A nanobody against a Halolamina Mrr domain protein

A tyrosine is the lone aromatic residue in a site made of helices and neighbouring loops on our target, a restriction endonuclease type IV Mrr domain-containing protein from Halolamina. Every structure and binding call here comes from computation, not measurement.

The target sequence, possibly a single domain: MKTNINGRFAHLDPDEFTRLVAQTWRAYGWEVVDAAPAECPDGIGDVTAPIDDGSALLVRSARPRVVLTVPGESQLSAATLLAVLSEVETPSDLLVAAAAGYETGALSVADAYGVELVEPSAIQRLRESTTAGKRPEA

The starting nanobody: EVQLQESGGGLVQAGGSLRLSCAASGSTFSIGTSGWYRQAPGKQREVVAVISSKRLIFYVDSVKGRFTISRDNAKNTVYLQMNSLKPEDTAVYYCNVILKGNPSRSEWGKGTLVTVSS

Backbone model:
């Protein structure tokens, strides 16, 4: 079981969590903005519709990726992830970052459909790597 | 108040079939993504099949080709047709629905026991 309950970020307000996720990519040099439909890969629909207080971020690159943030204290369920995938034609264009992590069923859905799930522990490790020689801002 | 009513469980011999139903009743909620989970004795609850409101479907590998999930939106009902049942399919089966609303809610049924004898 790779993703058990990990509540490290579940207490963050939705905007705080979205900023944290954006900062994780920005710290490695990526340009990250709020996703605008015109800039998203073809086939990305309204991926936030199934998610209470979720946000979509665009990671700008030669192959743009969309990062869906899922705030709150509940693990992302298989049903909710499948609802998100119903809005996406090319799952590899989407990443999902859930603050409370993922039910085992959601991991299985992600594996079957080829969508990347960013685990809270991976976010924490990336933050620790980028701040090893620097202190976080206030 | 929304209530989920599950039916169709029971005892069946290996190779047999069962059809589970889960009907949502109550207020005027629309059913969103829905599915079936199961829990065998001593094991964690696992996903079996999920169907989105746009008919995207997921099956766990162990049931693929044997089980079929479907939905009838007019009846707010989700079905699981279980064919070629095996003893390892023995579990309590739970219906899960996301009820579309503001906010949306995840609801669980009370479970129905499926026992597959060898």
């Amino acid at each position: 079981m790779k993703t058990n309950i990990n509540g490290r970020f579940a207490h963050l307000d939705p905007d705080e969590f979205t900023r944290l996720v954006a900062q994780t990519w920005r710290a490695y040099g990526w340009e990250v903005v709020d996703a605008a439909p015109a800039e998203c890969p073809d086939g990305i629909g309204d991926v936030t519709a199934p998610i209470d207080d979720g946000s979509a971020l665009l990671v700008r690159s030669a192959r743009p990726r969309v990062v869906l943030t899922v705030p709150g204290e509940s693990q992302l369920s298989a049903a909710t992830l499948l609802a998100v995938l119903s809005e996406v034609e090319t799952p590899s264009d989407l990443l999902v970052a859930a603050a409370a992590g993922y039910e085992t069923g959601a991991l299985s859905v992600a594996d079957a459909y080829g969508v990347e799930l960013v685990e809270p522990s991976a976010i924490q490790r990336l933050r620790e790597s980028t701040t090893a020689g620097k202190r976080p801002e206030a | 108040e929304v209530q989920l009513q599950e039916s169709g469980g029971g005892l069946v011999q290996a190779g047999g079939s069962l059809r589970l139903s889960c009907a949502a009743s109550g207020s005027t909620f629309s059913i969103g993504t829905s599915g079936w989970y199961r829990q065998a004795p001593g094991k964690q609850r696992e996903v079996v099949a999920v169907i989105s409101s746009k008919r995207l479907i997921f099956y766990v590998d162990s049931v693929k080709g044997r089980f079929t999930i479907s939905r009838d939106n007019a009846k707010n009902t989700v079905y699981l047709q279980m064919n070629s049942l095996k003893p390892e399919d023995t579990a309590v089966y739970y219906c899960n629905v996301i009820l579309k609303g503001n906010p949306s809610r995840s609801e669980w049924g009370k479970g129905t026991l499926v026992t597959v004898s060898s």

Numbering runs sequentially along each chain, not by an antibody scheme. Target residues are always labelled as such; all others belong to the binder. Each mutant is built on the baseline, the best design so far, and compared with it.

Is S104Y likely to hurt the interaction? Prediction: no, it probably stays the same. S104, in CDR3, only grazes target D52, while tyrosine lies against target A49 and P50. The ring finds new surface, to no apparent advantage.

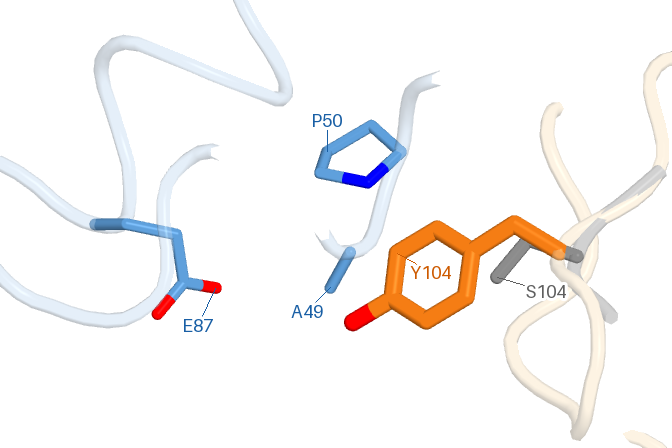
S104Y near target A49, P50 and E87, with the old binder laid onto the new pose; the old side chain is gray, the new one orange and the target blue. Here and below, any dashes link polar atoms that lie close in one sampled model; only those that persist from model to model count as bonds in the text.

Gain, loss or no change from F58W? Prediction: a large loss. F58, in CDR2, rests on target S108, V109 and A112, a small nonpolar patch of helix. With tryptophan the complex cannot be modelled reliably, perhaps because the double ring is too bulky there.

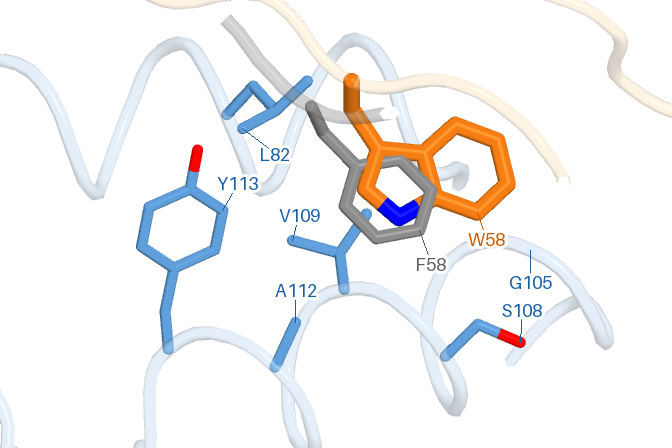
F58W among target L82, G105, S108, V109, A112 and Y113.

Does G32A+K54R make the binder less effective? Prediction: no, more effective. In CDR1, alanine brushes target A83, where glycine had no lasting contact. In CDR2, arginine gives up lysine's salt bridge to target E87, stays against target S86 and hydrogen-bonds to its backbone. T33 also gains a hydrogen bond to the backbone of target A79, and S104 to that of target P50 and D52. We cannot divide the credit, and both substitutions enter the baseline.

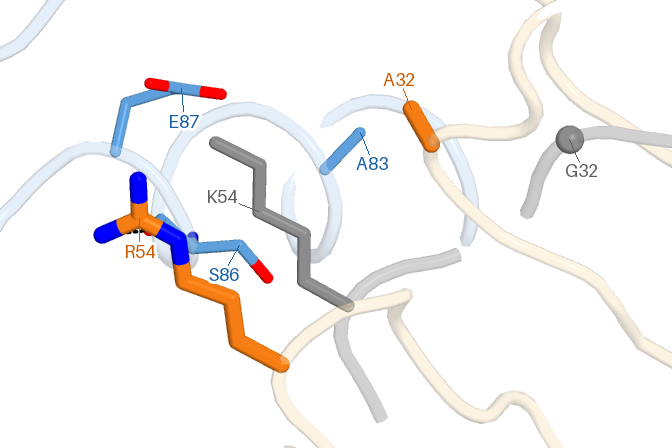
G32A+K54R beside target A83, S86 and E87.

True or false: S52G changes binding very little. Prediction: false, binding deteriorates. S52, in CDR2, touches target L82 and hydrogen-bonds to target S86; glycine merely skims the latter. F58 reaches target A78 and G105, but T33 and framework Y37 lose their bonds to the backbone of target A79, and framework V47 leaves target A78. The little hydroxyl probably helps seat the binder.

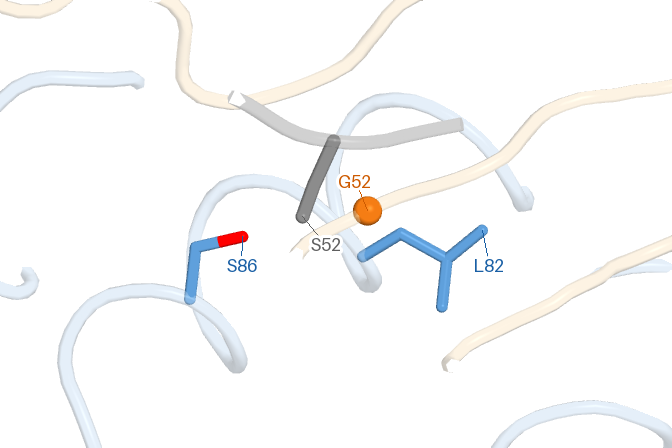
S52G beside target L82 and S86.

With I51W+L56I, does the binder become less sticky? Prediction: yes, far less. Within CDR2, I51 hardly reaches target L82, whereas L56 nestles among target L82, L85 and Y113. The mutant has no dependable placement. Tryptophan may crowd the loop, or isoleucine, branched close to the backbone, may fit those hydrophobic neighbours poorly.

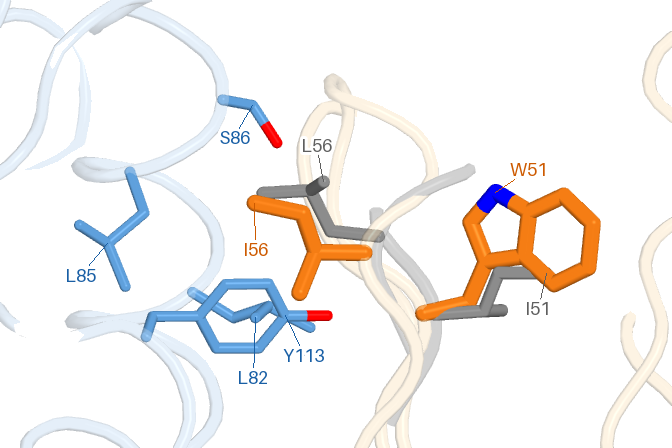
I51W+L56I laid onto the earlier pose, near target L82, L85, S86 and Y113.

Suppose the baseline acquires I98E: which way does binding move? Prediction: probably nowhere. In CDR3, isoleucine's contacts with target P50 and A79 give way to a hydrogen bond with target T80. F58 and S104 gain contacts, while T33, Y37 and V47 lose the same ones as with S52G. Polar and nonpolar interactions seem to trade evenly here.

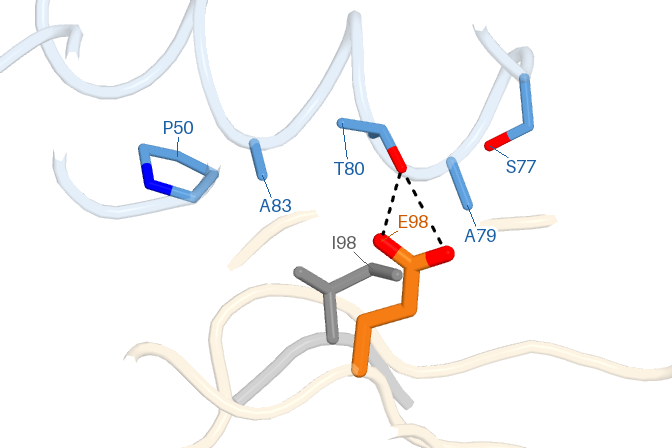
I98E among target P50, S77, A79, T80 and A83.

Would you expect L56M+F58I to hurt the interaction? Prediction: no, it stays about the same. Flexible methionine keeps leucine's partners, target L82, L85 and Y113. Isoleucine holds target S108 and V109 and adds target L82. Contacts again loosen around target A78 and A79, while others form at target A83 and E89. Both positions remain hydrophobic, which plausibly explains the tolerance.

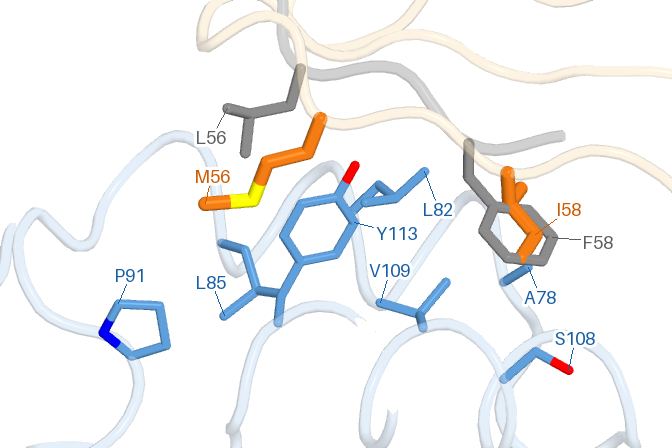
L56M+F58I among target A78, L82, L85, S108, V109 and Y113.

Is T33A a gain, a loss or no change? Prediction: a large gain. T33, in CDR1, touches target A79 and hydrogen-bonds to the backbone of target A79 and A83. Alanine simply sits against target A83. The lost bonds cannot explain an improvement, but a methyl group may meet this alanine-rich helix more snugly, without burying a hydroxyl. A33 joins the baseline.

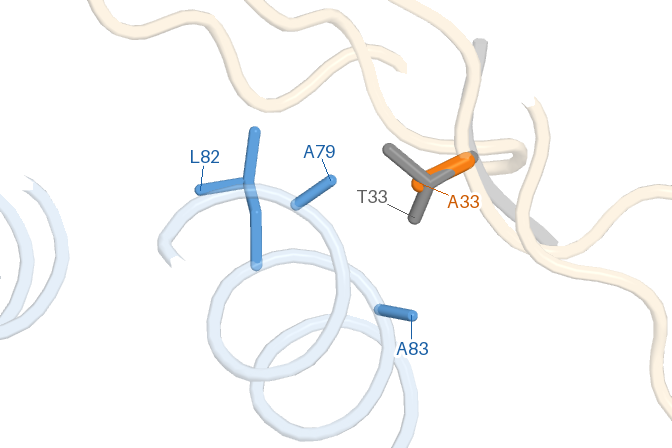
T33A facing target A79, L82 and A83.

Does R54S+L56S render the binder less effective? Prediction: yes, much less. R54 was bonded to the backbone of target S86, and L56 lay among target L82, L85 and Y113. With the serines, no convincing complex emerges. They are probably too short and polar for those jobs, though we cannot separate their effects.

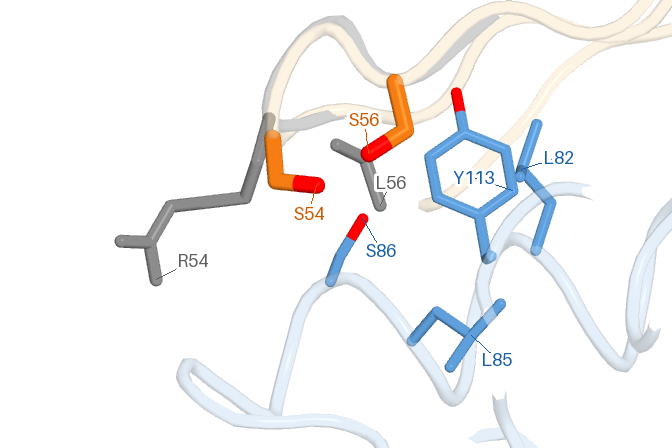
R54S+L56S laid onto the earlier pose, near target L82, L85, S86 and Y113.

True or false: A33M+L56V leaves binding much as it is. Prediction: false, binding deteriorates sharply. The model no longer settles on a placement. Methionine may overfill the space where A33 meets target A83, and valine may fall short of leucine's hydrophobic partners. Either could be enough.

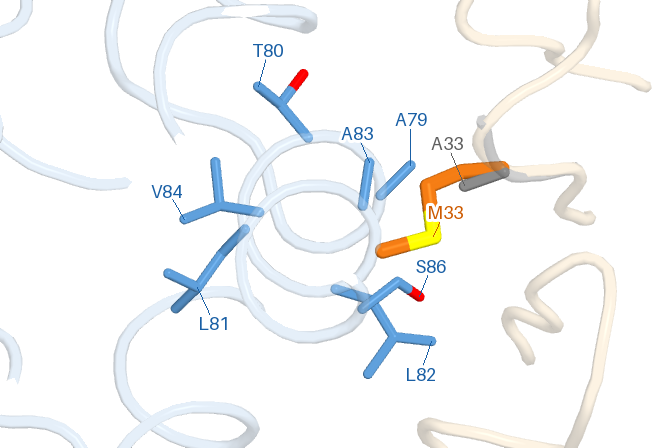
A33M laid onto the earlier pose, against target A79 through S86.

Is the R54T+L56D mutant less sticky toward the target? Prediction: yes, far less. Again the binding arrangement is unresolved. Threonine lacks arginine's reach toward target S86, and aspartate would put a charge among target L82, L85 and Y113, where shedding its water is likely to be costly.

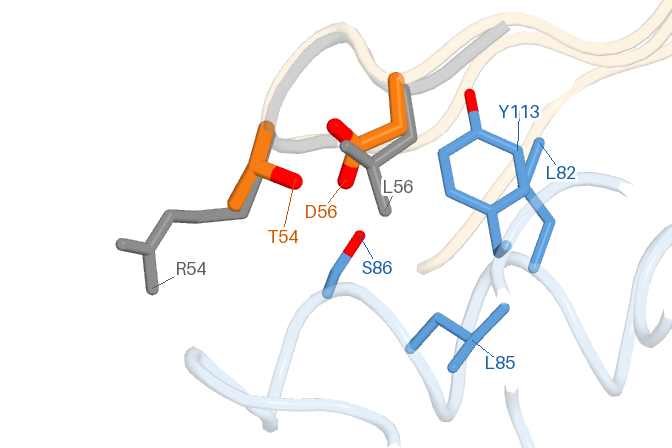
R54T+L56D laid onto the earlier pose, near target L82, L85, S86 and Y113.

If the baseline takes on F58H+P103K, where does binding go? Prediction: it most likely stays flat. Histidine keeps phenylalanine's contacts with target S108 and V109, drops target A112 and adds a hydrogen bond to target S108. A modest ring apparently suffices. In CDR3, lysine only grazes target D52, as proline did.

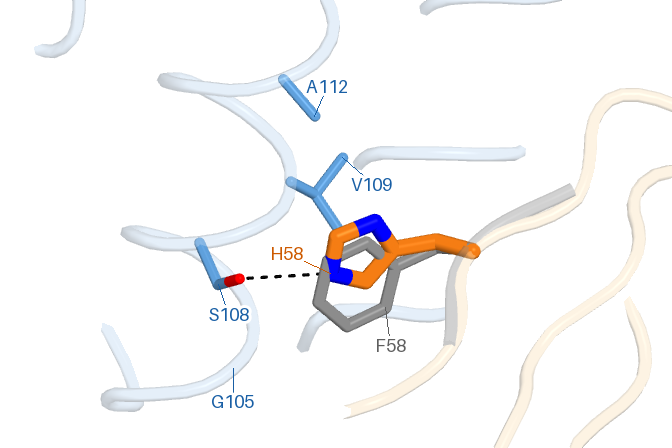
F58H beside target G105, S108, V109 and A112.

Is R54K+S104Y likely to harm the interaction? Prediction: yes, it likely does. Lysine still touches target S86 but lacks arginine's bond to its backbone. Tyrosine covers target A49 and P50, giving up serine's bonds to the backbone of target P50 and D52. V47 gains target G105, but K100 in CDR3 loses target A49 and its salt bridge to target E87. The extra surface seems a poor exchange for those polar links.

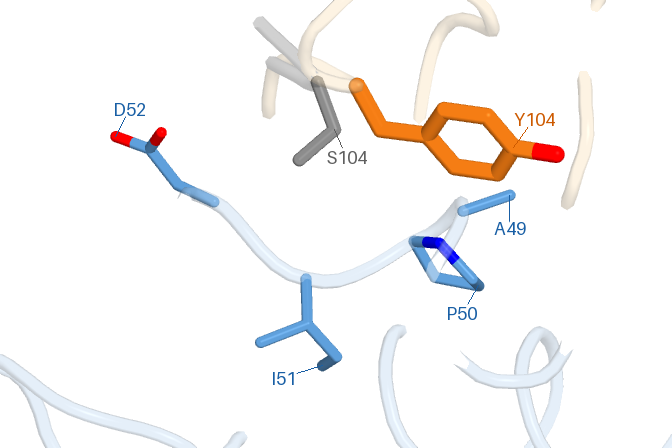
S104Y beside target A49, P50, I51 and D52.

Gain, loss or no change from N102G+P103G? Prediction: a gain. Position 102 has no lasting target contact before or after, and position 103 still just brushes target D52. The difference appears at R105, which now hydrogen-bonds to the backbone of target A49 and lies against target P50 and D52. The glycines may free CDR3 to bring that arginine in. Both enter the baseline.

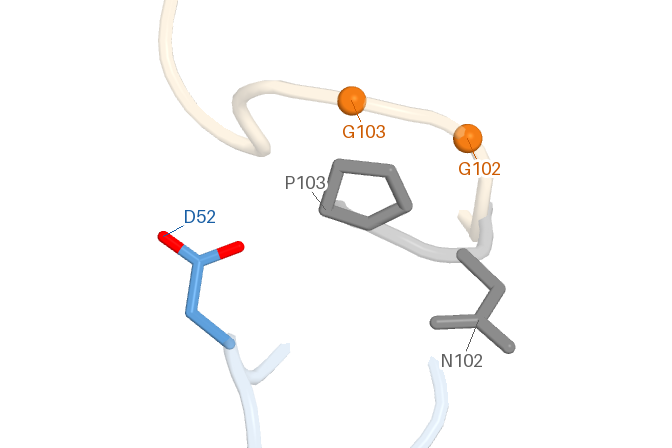
N102G+P103G near target D52.

Does S52R make the binder less effective? Prediction: yes, far less. Serine's contacts with target L82 and S86 give way to a complex that cannot be placed with confidence. Arginine is probably too large, and its charge unwelcome beside a leucine. Taken with S52G, this suggests a need for something small that can hydrogen-bond.

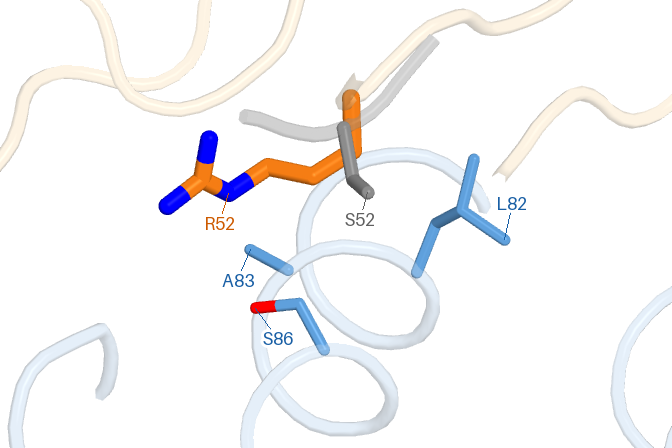
S52R near target L82, A83 and S86.

True or false: on this baseline, S104Y changes binding very little. Prediction: false, binding deteriorates greatly. Tyrosine once more swaps a faint touch on target D52 for target A49 and P50, and V47 gains target G105. But K100 loses target A49 and E87, and R105 loses its bond to the backbone of target A49. A substitution that was neutral at the start now appears to displace contacts the loop has since acquired.

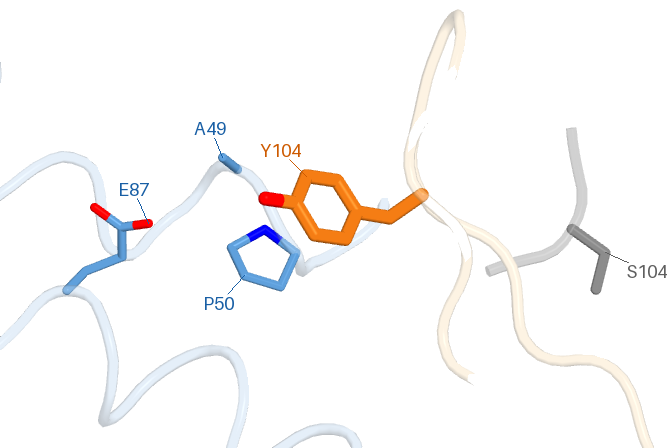
S104Y near target A49, P50 and E87, with the old binder laid onto the new pose.

With G101D+S104Y, does the binder become less sticky? Prediction: yes, much less. G101, in CDR3, forms a backbone-to-backbone hydrogen bond with target A49, whereas aspartate makes no lasting contact. Tyrosine again occupies target A49 and P50, while K100 loses target A49 and R105 loses both. Since S104Y alone does great damage here, aspartate's share is unclear.

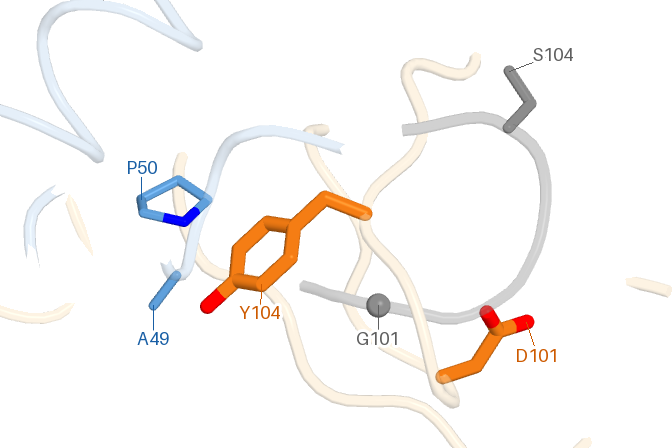
G101D+S104Y near target A49 and P50, with the old binder laid onto the new pose.

The best design overall carries G32A+T33A+K54R+N102G+P103G. It is predicted to bind far better than the start, with a confidently modelled interface.

Its sequence: EVQLQESGGGLVQAGGSLRLSCAASGSTFSIAASGWYRQAPGKQREVVAVISSRRLIFYVDSVKGRFTISRDNAKNTVYLQMNSLKPEDTAVYYCNVILKGGGSRSEWGKGTLVTVSS

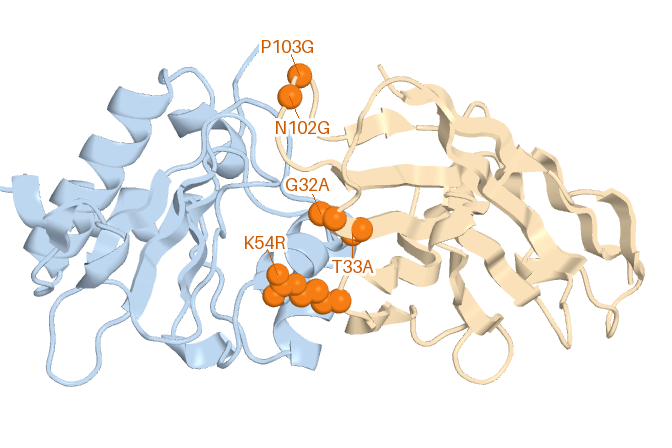
The final complex, with the target pale blue, the binder pale orange and the side chains that differ from the start as orange spheres.

So what does this target want? Along the helix bearing target A79, L82, A83 and S86, the predictions favor small side chains: alanine at 33 and a hydrogen-bonding serine at 52. Framework Y37, V47 and neighbouring V50 meet the same helix, and arginine is the favored residue at 54, though never tested alone. Target L82, L85 and Y113 appear to want leucine or methionine at 56, beside the backbone bond from I57 to target Y113. Position 58 suits phenylalanine, with isoleucine or histidine tolerated in paired substitutions, and 98 accepts isoleucine or glutamate.

At the loop from target A49 to D52, the predictions favor a glycine-rich CDR3 with serine at 104, leaving K100 and R105 to form salt bridges with target E87 and D52, respectively. They argue against tryptophan at 58, glycine or arginine at 52, and tyrosine at 104 in that loop. From paired substitutions only, they also caution against bulk at 33 or 51, and against short, polar or beta-branched side chains at 56.